Side-chain chemistry of a minibinder against TsaE

How can a helix hold on to a surface that mixes acidic side chains, aromatic rings and exposed loop backbone? Burying a ring is usually favorable, but a charge or backbone group that gives up its water needs another partner. That is the problem at this site on the bacterial tRNA threonylcarbamoyladenosine biosynthesis protein TsaE, which a 70-residue minibinder faces with its second helix. All structures and binding outcomes here are predictions from modelled interfaces, not measurements.

The target sequence: MQRAGTSIGSAPGGVAVSRFTLISPDVETTLMIGEEVGRLLPGGSFVALTGELGAGKSQLAKGIAQGLGVAGWAALRSPTFTLMLTYHGGRCVMHHVDFYRLAEAPELPGEIEEAMNSPTDVCVVEWAQVWRELWPRRFVHIELEGLEDNRRRVTIHDDFDMLPGLQKAVSRWAETESG

The starting binder: MTNRELAEIRYAEYMAAERYLKAVEAEKAADPGSPEIKKKYRRALVPYYITRDLYAAVMRKVRKEEREQQ

Here is the predicted structure of the unmutated complex.
């Protein structure tokens, strides 16, 4: 995992925020969080999805696809066996990649490496930590953690300010410390 | 098997995977350009994350049961 180096987007009043911790009570909310991220992502973005098995990484990826407006987003599922699936018809092309089966590979397939580094396409990667050393210089990292009662904690790290406006877009789901 | 007994098993598996991953990290630091060591590292990551996640899931059940028992 990348050590936190602080690249902070400014909020009104000069306070910088680069990490957003949210509570999702169900799969529909996880989808909606992904949709807000997808609406904000610029073309050429790399999004690393990490976190607990079964915590909803594919639902978040589906939300991102919906937010980008790509065709076929509603049928999106993890591309574990095919390694990569590509979606067209939205604001930009989206590649959905899963590194799980690539742990054994001596290198990333060239088409996957091109997708990750595309200046125009969005690349969303599950099991991203398997090839952490090859993440692009600028990225968004989203972690999902299972909580009790089928809730999820969704932590969005936007150290490179790829998602201006994210705080407002997701504020209704922000985790409060008082509970 | 109780969730507490399962948690003990999951913890042992997680710690073994973590110990192996740490050993491979040391190997990688000593020879960072080796394709063989890089592959070994990636292979060590998968069981580490799986066992960690399984342990976390069972511990959520254990903590819930203990709260309900007071």
């Amino acid at each position: 995992m990348q050590r936190a180096g602080t690249s902070i987007g400014s909020a009104p009043g000069g306070v910088a925020v680069s990490r957003f911790t949210l509570i999702s009570p169900d799969v529909e909310t996880t989808l909606m969080i992904g949709e807000e991220v997808g609406r904000l992502l610029p073309g050429g973005s790399f999004v690393a999805l990490t976190g607990e098995l079964g915590a909803g990484k594919s639902q978040l990826a589906k939300g991102i696809a919906q937010g980008l407006g790509v065709a076929g987003w509603a049928a999106l599922r993890s591309p574990t066996f095919t390694l990569m699936l590509t979606y067209h018809g939205g604001r930009c092309v989206m590649h959905h990649v899963d590194f799980y089966r690539l742990a054994e590979a001596p290198e990333l397939p060239g088409e996957i490496e091109e997708a990750m580094n595309s200046p125009t396409d969005v690349c969303v990667v599950e099991w991203a930590q398997v090839w952490r050393e090859l993440w692009p210089r600028r990225f968004v990292h989203i972690e999902l953690e299972g909580l009790e009662d089928n809730r999820r904690r969704v932590t969005i790290h936007d150290d490179f300010d790829m998602l201006p406006g994210l705080q407002k877009a997701v504020s209704r789901w922000a985790e409060t410390e008082s509970g | 098997m109780t969730n507490r007994e399962l948690a003990e098993i999951r913890y042992a598996e997680y710690m073994a995977a973590e110990r192996y991953l740490k050993a491979v990290e040391a190997e990688k630091a000593a020879d960072p350009g080796s394709p063989e060591i890089k592959k070994k590292y990636r292979r060590a990551l998968v069981p580490y994350y799986i066992t960690r996640d399984l342990y976390a899931a069972v511990m959520r059940k254990v903590r819930k049961e203990e709260r309900e028992q007071q």

Binder Arg60 forms a salt bridge with target Glu52, hydrogen-bonds to the backbone of Gly146, and rests against Gly146 and Leu147. Is predicted binding increased, decreased or unchanged by R60S?

Result: Decreased, and greatly. The mutant cannot be placed reliably on the target. Serine is probably too short to reach these partners, and it has no charge.

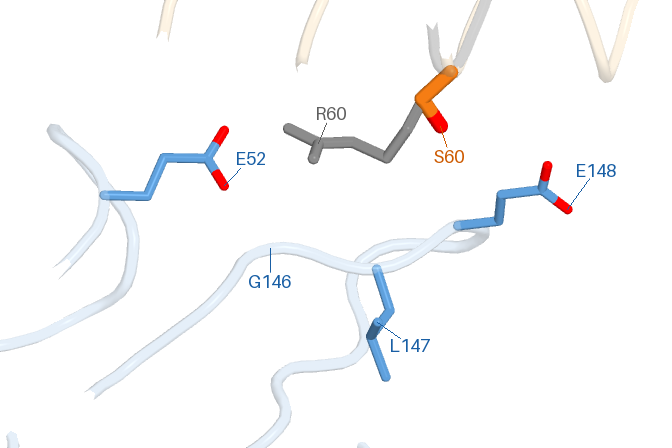
R60S with target Glu52, Gly146 and Leu147, showing the old side chain in gray, the new in orange and target residues in blue. The close-ups each come from a single predicted structure, whose polar contacts are dashed; some don't hold up in repeat predictions, and the text doesn't count them.

Binder Arg42 hydrogen-bonds to the target backbone at Ala103 and Ala105 while lying against Ala103, Val130 and Trp131. Does predicted binding rise after R42V?

Result: No, it falls steeply, and no convincing complex emerges. Valine's small nonpolar side chain cannot donate those hydrogen bonds, a likely cause.

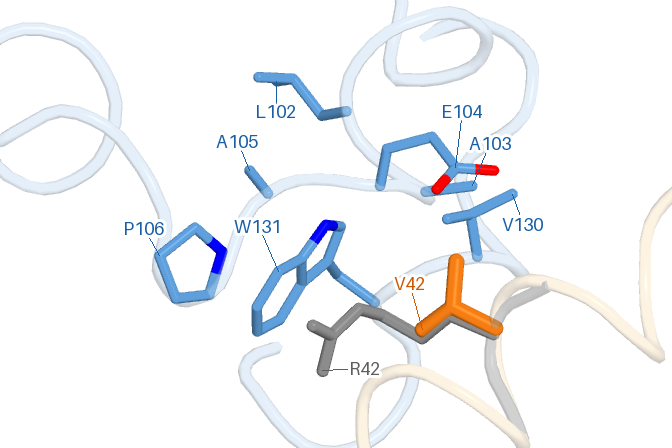
R42V with target Ala103, Ala105, Val130 and Trp131.

Binder Tyr49 leans on target Trp127 and Gln129. Is predicted binding lower or higher after Y49N?

Result: Much lower, with the binder's placement uncertain. A small amide presumably cannot replace the broad surface that a ring offers to tryptophan.

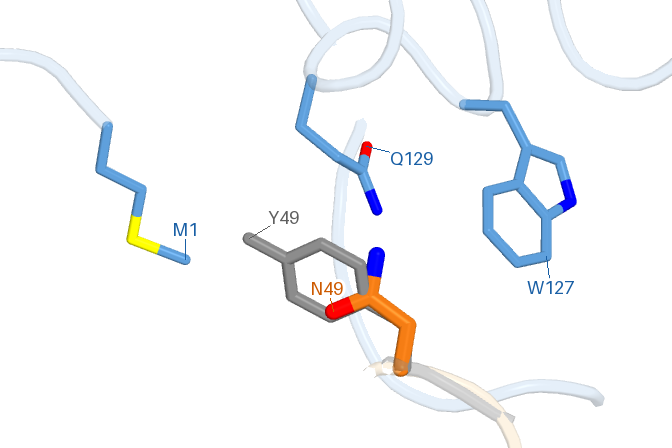
Y49N with target Trp127 and Gln129.

Return to binder Arg42, which bonds to the backbone of target Ala103 and Ala105. Does R42E undermine what the starting design does well?

Result: Yes, predicted binding suffers badly, and the model settles on no arrangement. Glutamate cannot donate to backbone carbonyls, and its charge may be unwelcome on this acidic surface.

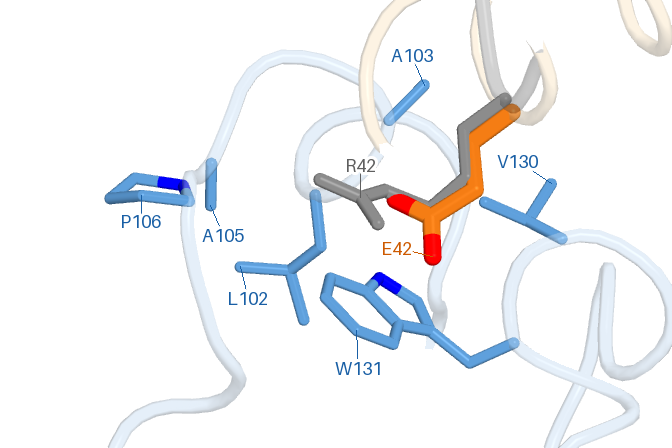
R42E with target Ala103, Ala105 and Trp131.

Binder Val46 sits against the rings of target Tyr100 and Trp127. Following V46I, how does the mutant compare with the starting design?

Result: It is predicted to bind better. Ile46 keeps both ring contacts and also reaches target Ala103, so the extra carbon probably fills spare room. V46I is carried forward in the best design so far.

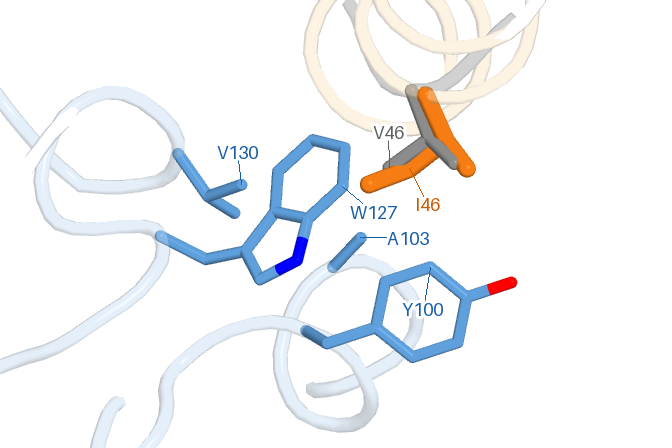
V46I with target Tyr100, Ala103 and Trp127.

In this design, binder Arg60 still links target Glu52 with Gly146 and Leu147. Does R60T increase predicted binding, decrease it or leave it unchanged?

Result: It decreases it sharply, leaving no dependable bound structure. Like serine, threonine offers a hydroxyl where length and charge seem to matter.

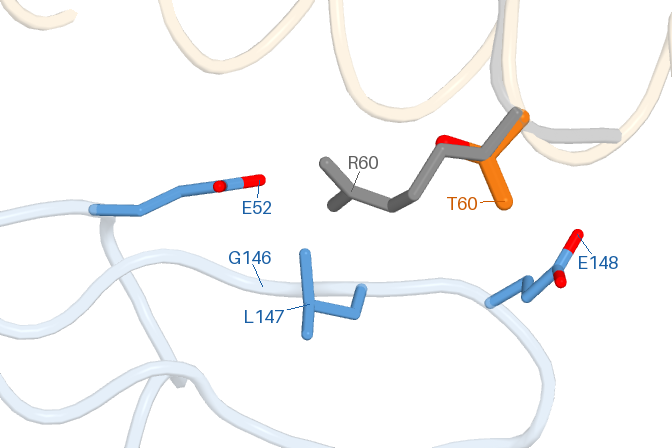
R60T with target Glu52, Gly146 and Leu147.

Binder Ala56 only grazes target Glu52. Does predicted binding rise after A56I?

Result: No, it falls a long way. There is no trustworthy complex to explain why, though a branched hydrocarbon might crowd the glutamate or screen it from water.

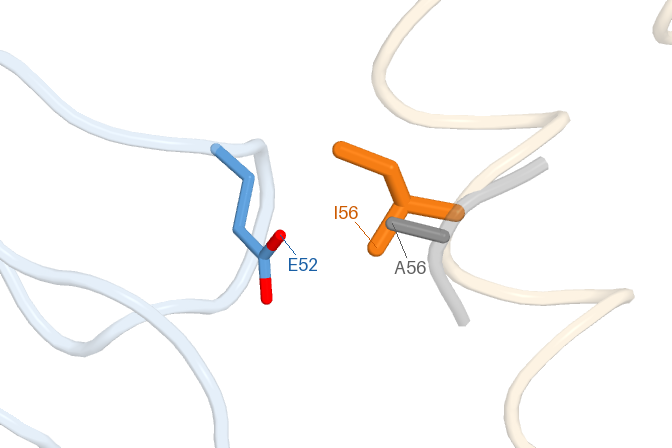
A56I with target Glu52.

Binder Arg42 combines hydrogen bonds to the target backbone with packing against target Val130 and Trp131. Is predicted binding lower or higher after R42M?

Result: Far lower, and the docking is unresolved. Methionine is long and flexible, which suggests that packing without arginine's charged, hydrogen-bonding tip is insufficient.

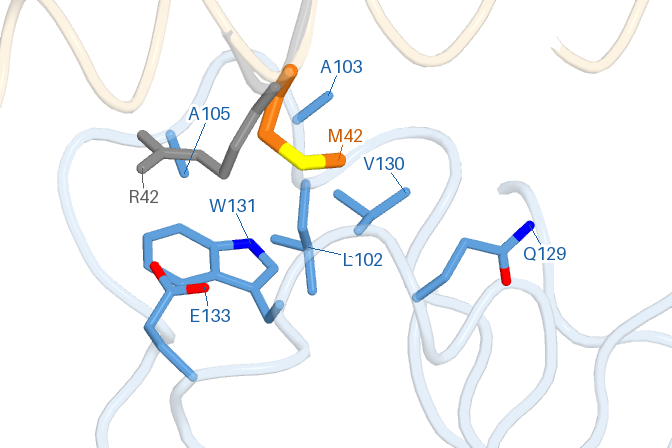
R42M with target Ala103, Val130 and Trp131.

Binder Asp53 nestles against target Glu52 and Leu53 and hydrogen-bonds to that leucine's backbone. Does D53Y undermine the best design so far?

Result: Yes, predicted binding is severely weakened, with no clear binding mode. A compact carboxylate suits a backbone NH, whereas tyrosine is probably too bulky so close to the loop.

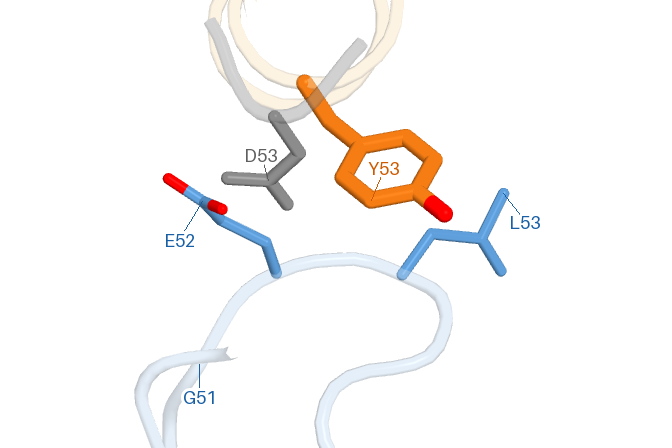
D53Y with target Gly51, Glu52 and Leu53.

The target partners of binder Arg42 include the ring of Trp131 as well as the backbone of Ala103 and Ala105. Following R42Y, how does the mutant compare with the best design so far?

Result: It is predicted to bind far worse and finds no definite seat. A rigid phenol apparently cannot reproduce arginine's hydrogen-bond geometry.

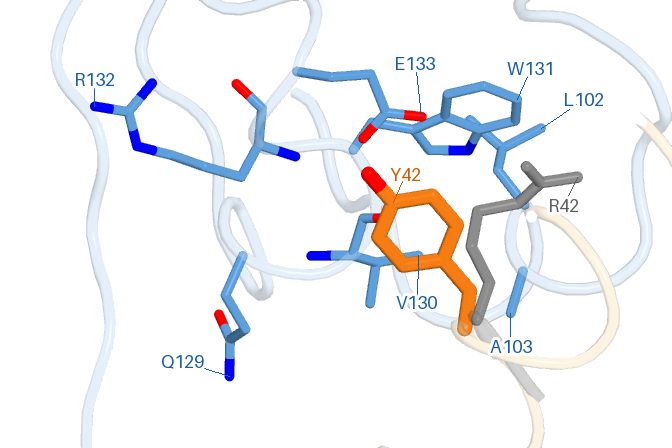
R42Y with target Ala103, Val130 and Trp131.

Binder Ile50 touches target Leu53 and Trp127. Is predicted binding increased, decreased or unchanged by I50N?

Result: Decreased. Asn50 still meets the tryptophan but loses the leucine. A polar amide is likely a poorer cover for this hydrophobic patch.

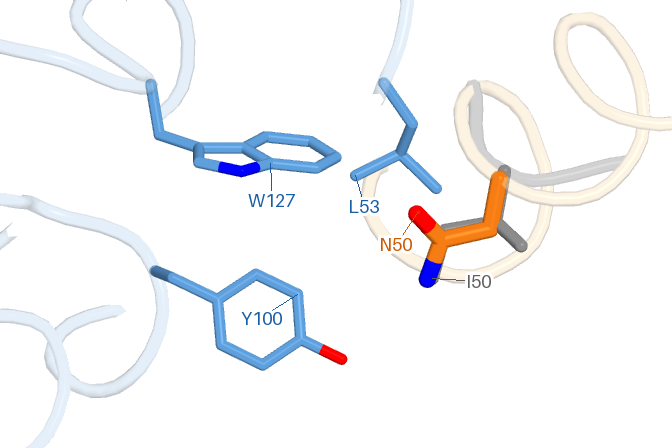
I50N with target Leu53, Tyr100 and Trp127.

Binder Arg43 lies along target Glu104 and forms a salt bridge with it. Does predicted binding rise after R43V?

Result: Yes, it rises. Val43 contacts target Ala103 and Glu104, although the salt bridge goes and binder Ile46 no longer touches Ala103. Compact packing may be worth more here than an ion pair that competes with water and restrains a flexible chain. R43V is kept alongside V46I.

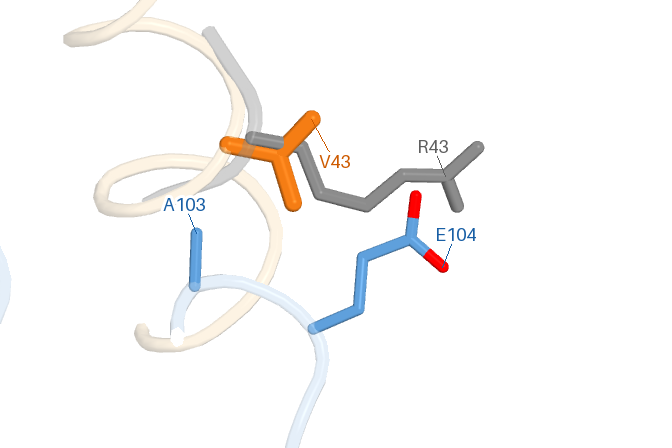
R43V with target Ala103 and Glu104.

Binder Ile46 now rests on target Tyr100 and Trp127. Is predicted binding lower or higher after I46M?

Result: Lower. Met46 touches both rings and regains target Ala103, so the contacts alone do not explain the loss. Methionine may pay more than isoleucine to be held still.

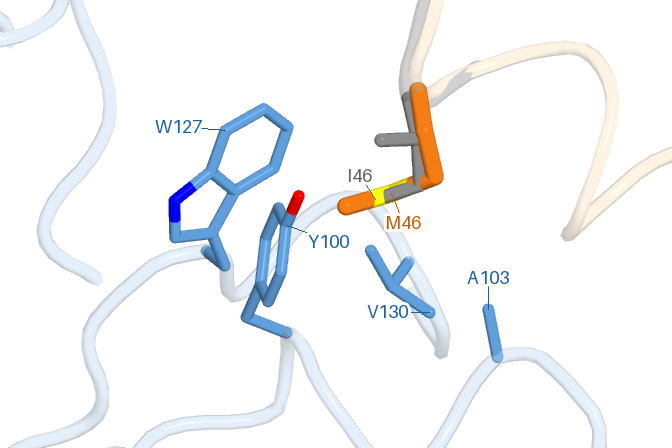
I46M with target Tyr100, Ala103 and Trp127.

Binder Arg60 at this stage runs along target Gly146, Leu147 and Glu148, hydrogen-bonding to the glycine's backbone. Does R60V undermine the best design so far?

Result: Yes, predicted binding weakens. Val60 retains only the Glu148 contact, and a new one between binder Leu45 and target Val130 does not compensate. Again, a short side chain seems unable to span the strand.

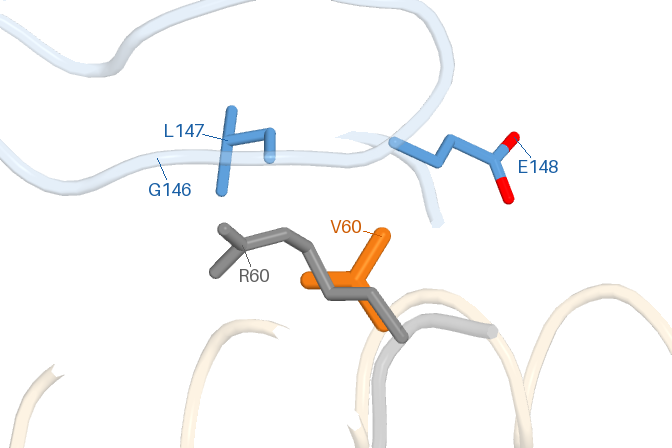
R60V with target Gly146, Leu147 and Glu148.

Binder Ala57 has no consistent contact with the target. Following A57Q, how does the mutant compare with the best design so far?

Result: It is predicted to bind better. Gln57 hydrogen-bonds to target Glu52 and the backbone of Leu53. Its amide can both donate and accept, which plausibly suits this loop. A57Q joins the retained substitutions.

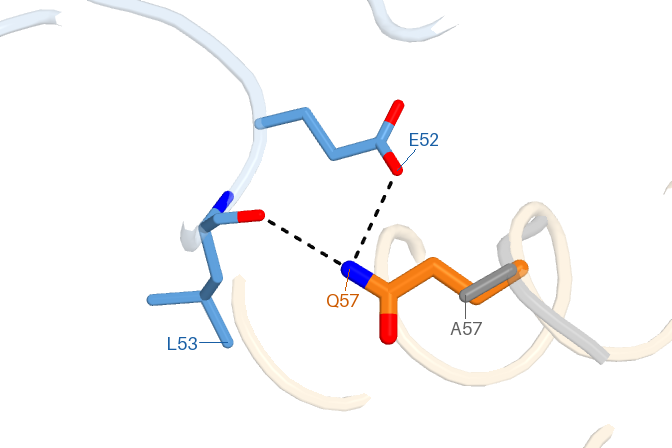
A57Q with target Glu52 and Leu53.

With binder Gln57 bonded to target Glu52 and Leu53, is predicted binding increased, decreased or unchanged by Q57Y?

Result: Decreased by a wide margin. Tyr57 finds no lasting partner, and a salt bridge between binder Arg63 and target Glu148 also disappears. The ring probably cannot bring its hydroxyl to where the amide sits.

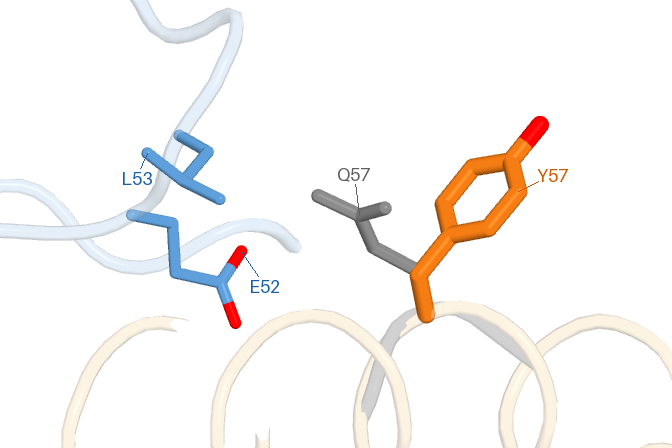
Q57Y with target Glu52 and Leu53.

Binder Ile46 remains against target Tyr100 and Trp127. Does predicted binding rise after I46W?

Result: No, it falls drastically, and the model yields no credible fit. An indole likely overfills a space that accommodates isoleucine.

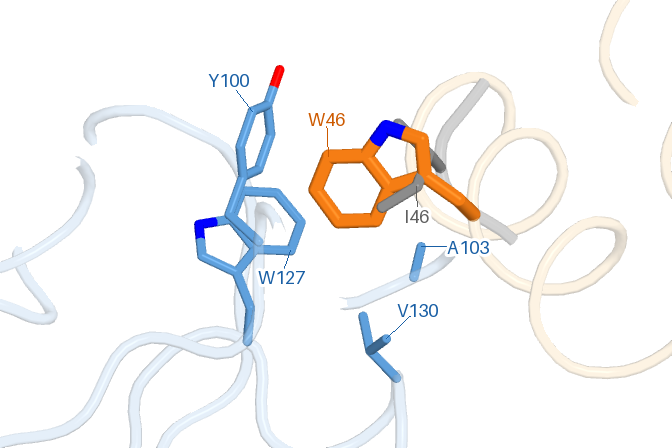
I46W with target Tyr100, Trp127 and Val130.

Binder Arg42 still engages target Ala103, Ala105, Val130 and Trp131. With Val43 and Gln57 now in the binder, is predicted binding lower or higher after R42Y?

Result: Much lower, again without a well-defined complex. The gains elsewhere apparently cannot replace what arginine supplies.

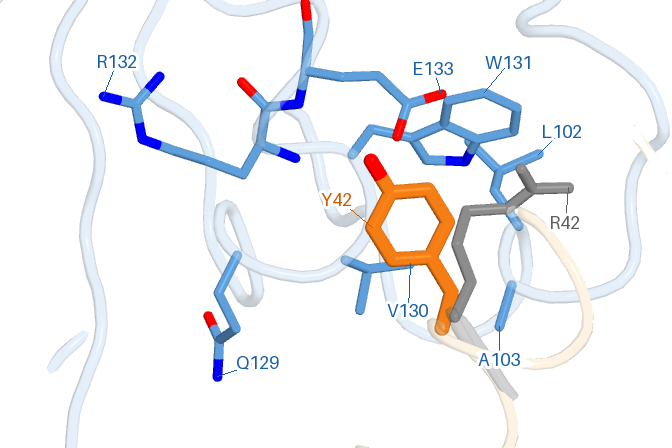
R42Y with target Ala103, Val130 and Trp131.

The best design overall carries R43V/V46I/A57Q. It is predicted to bind far better than the start, with a confidently modelled interface.

Its sequence: MTNRELAEIRYAEYMAAERYLKAVEAEKAADPGSPEIKKKYRVALIPYYITRDLYAQVMRKVRKEEREQQ

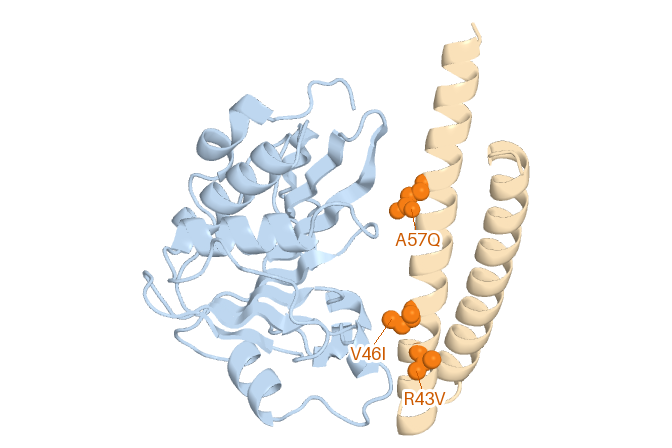
The whole final complex, with the target pale blue, the binder pale orange and side chains that differ from the start as orange spheres.

What, then, does TsaE want from a binder? The predictions favor a helical face with a hydrophobic middle and an arginine on either side. Binder Arg42 bonds to the target backbone at Ala103 and Ala105, and Arg60 to that at Gly146. Every replacement tried at either position lowers predicted binding. Between them, the model favors medium branched hydrocarbons at binder positions 46 and 50 and a ring at 49, all gathered around target Trp127.

Around that middle, the predictions favor a compact valine at binder position 43, and Asp53 and Gln57 to hydrogen-bond with the target loop at Glu52 and Leu53. Binder Arg63 and Arg67 pair with target Glu148, though no mutant tests their worth. The predictions argue against large rings at binder positions 42, 46, 53 and 57, methionine at 46, isoleucine at 56, and small polar residues at 49 and 50.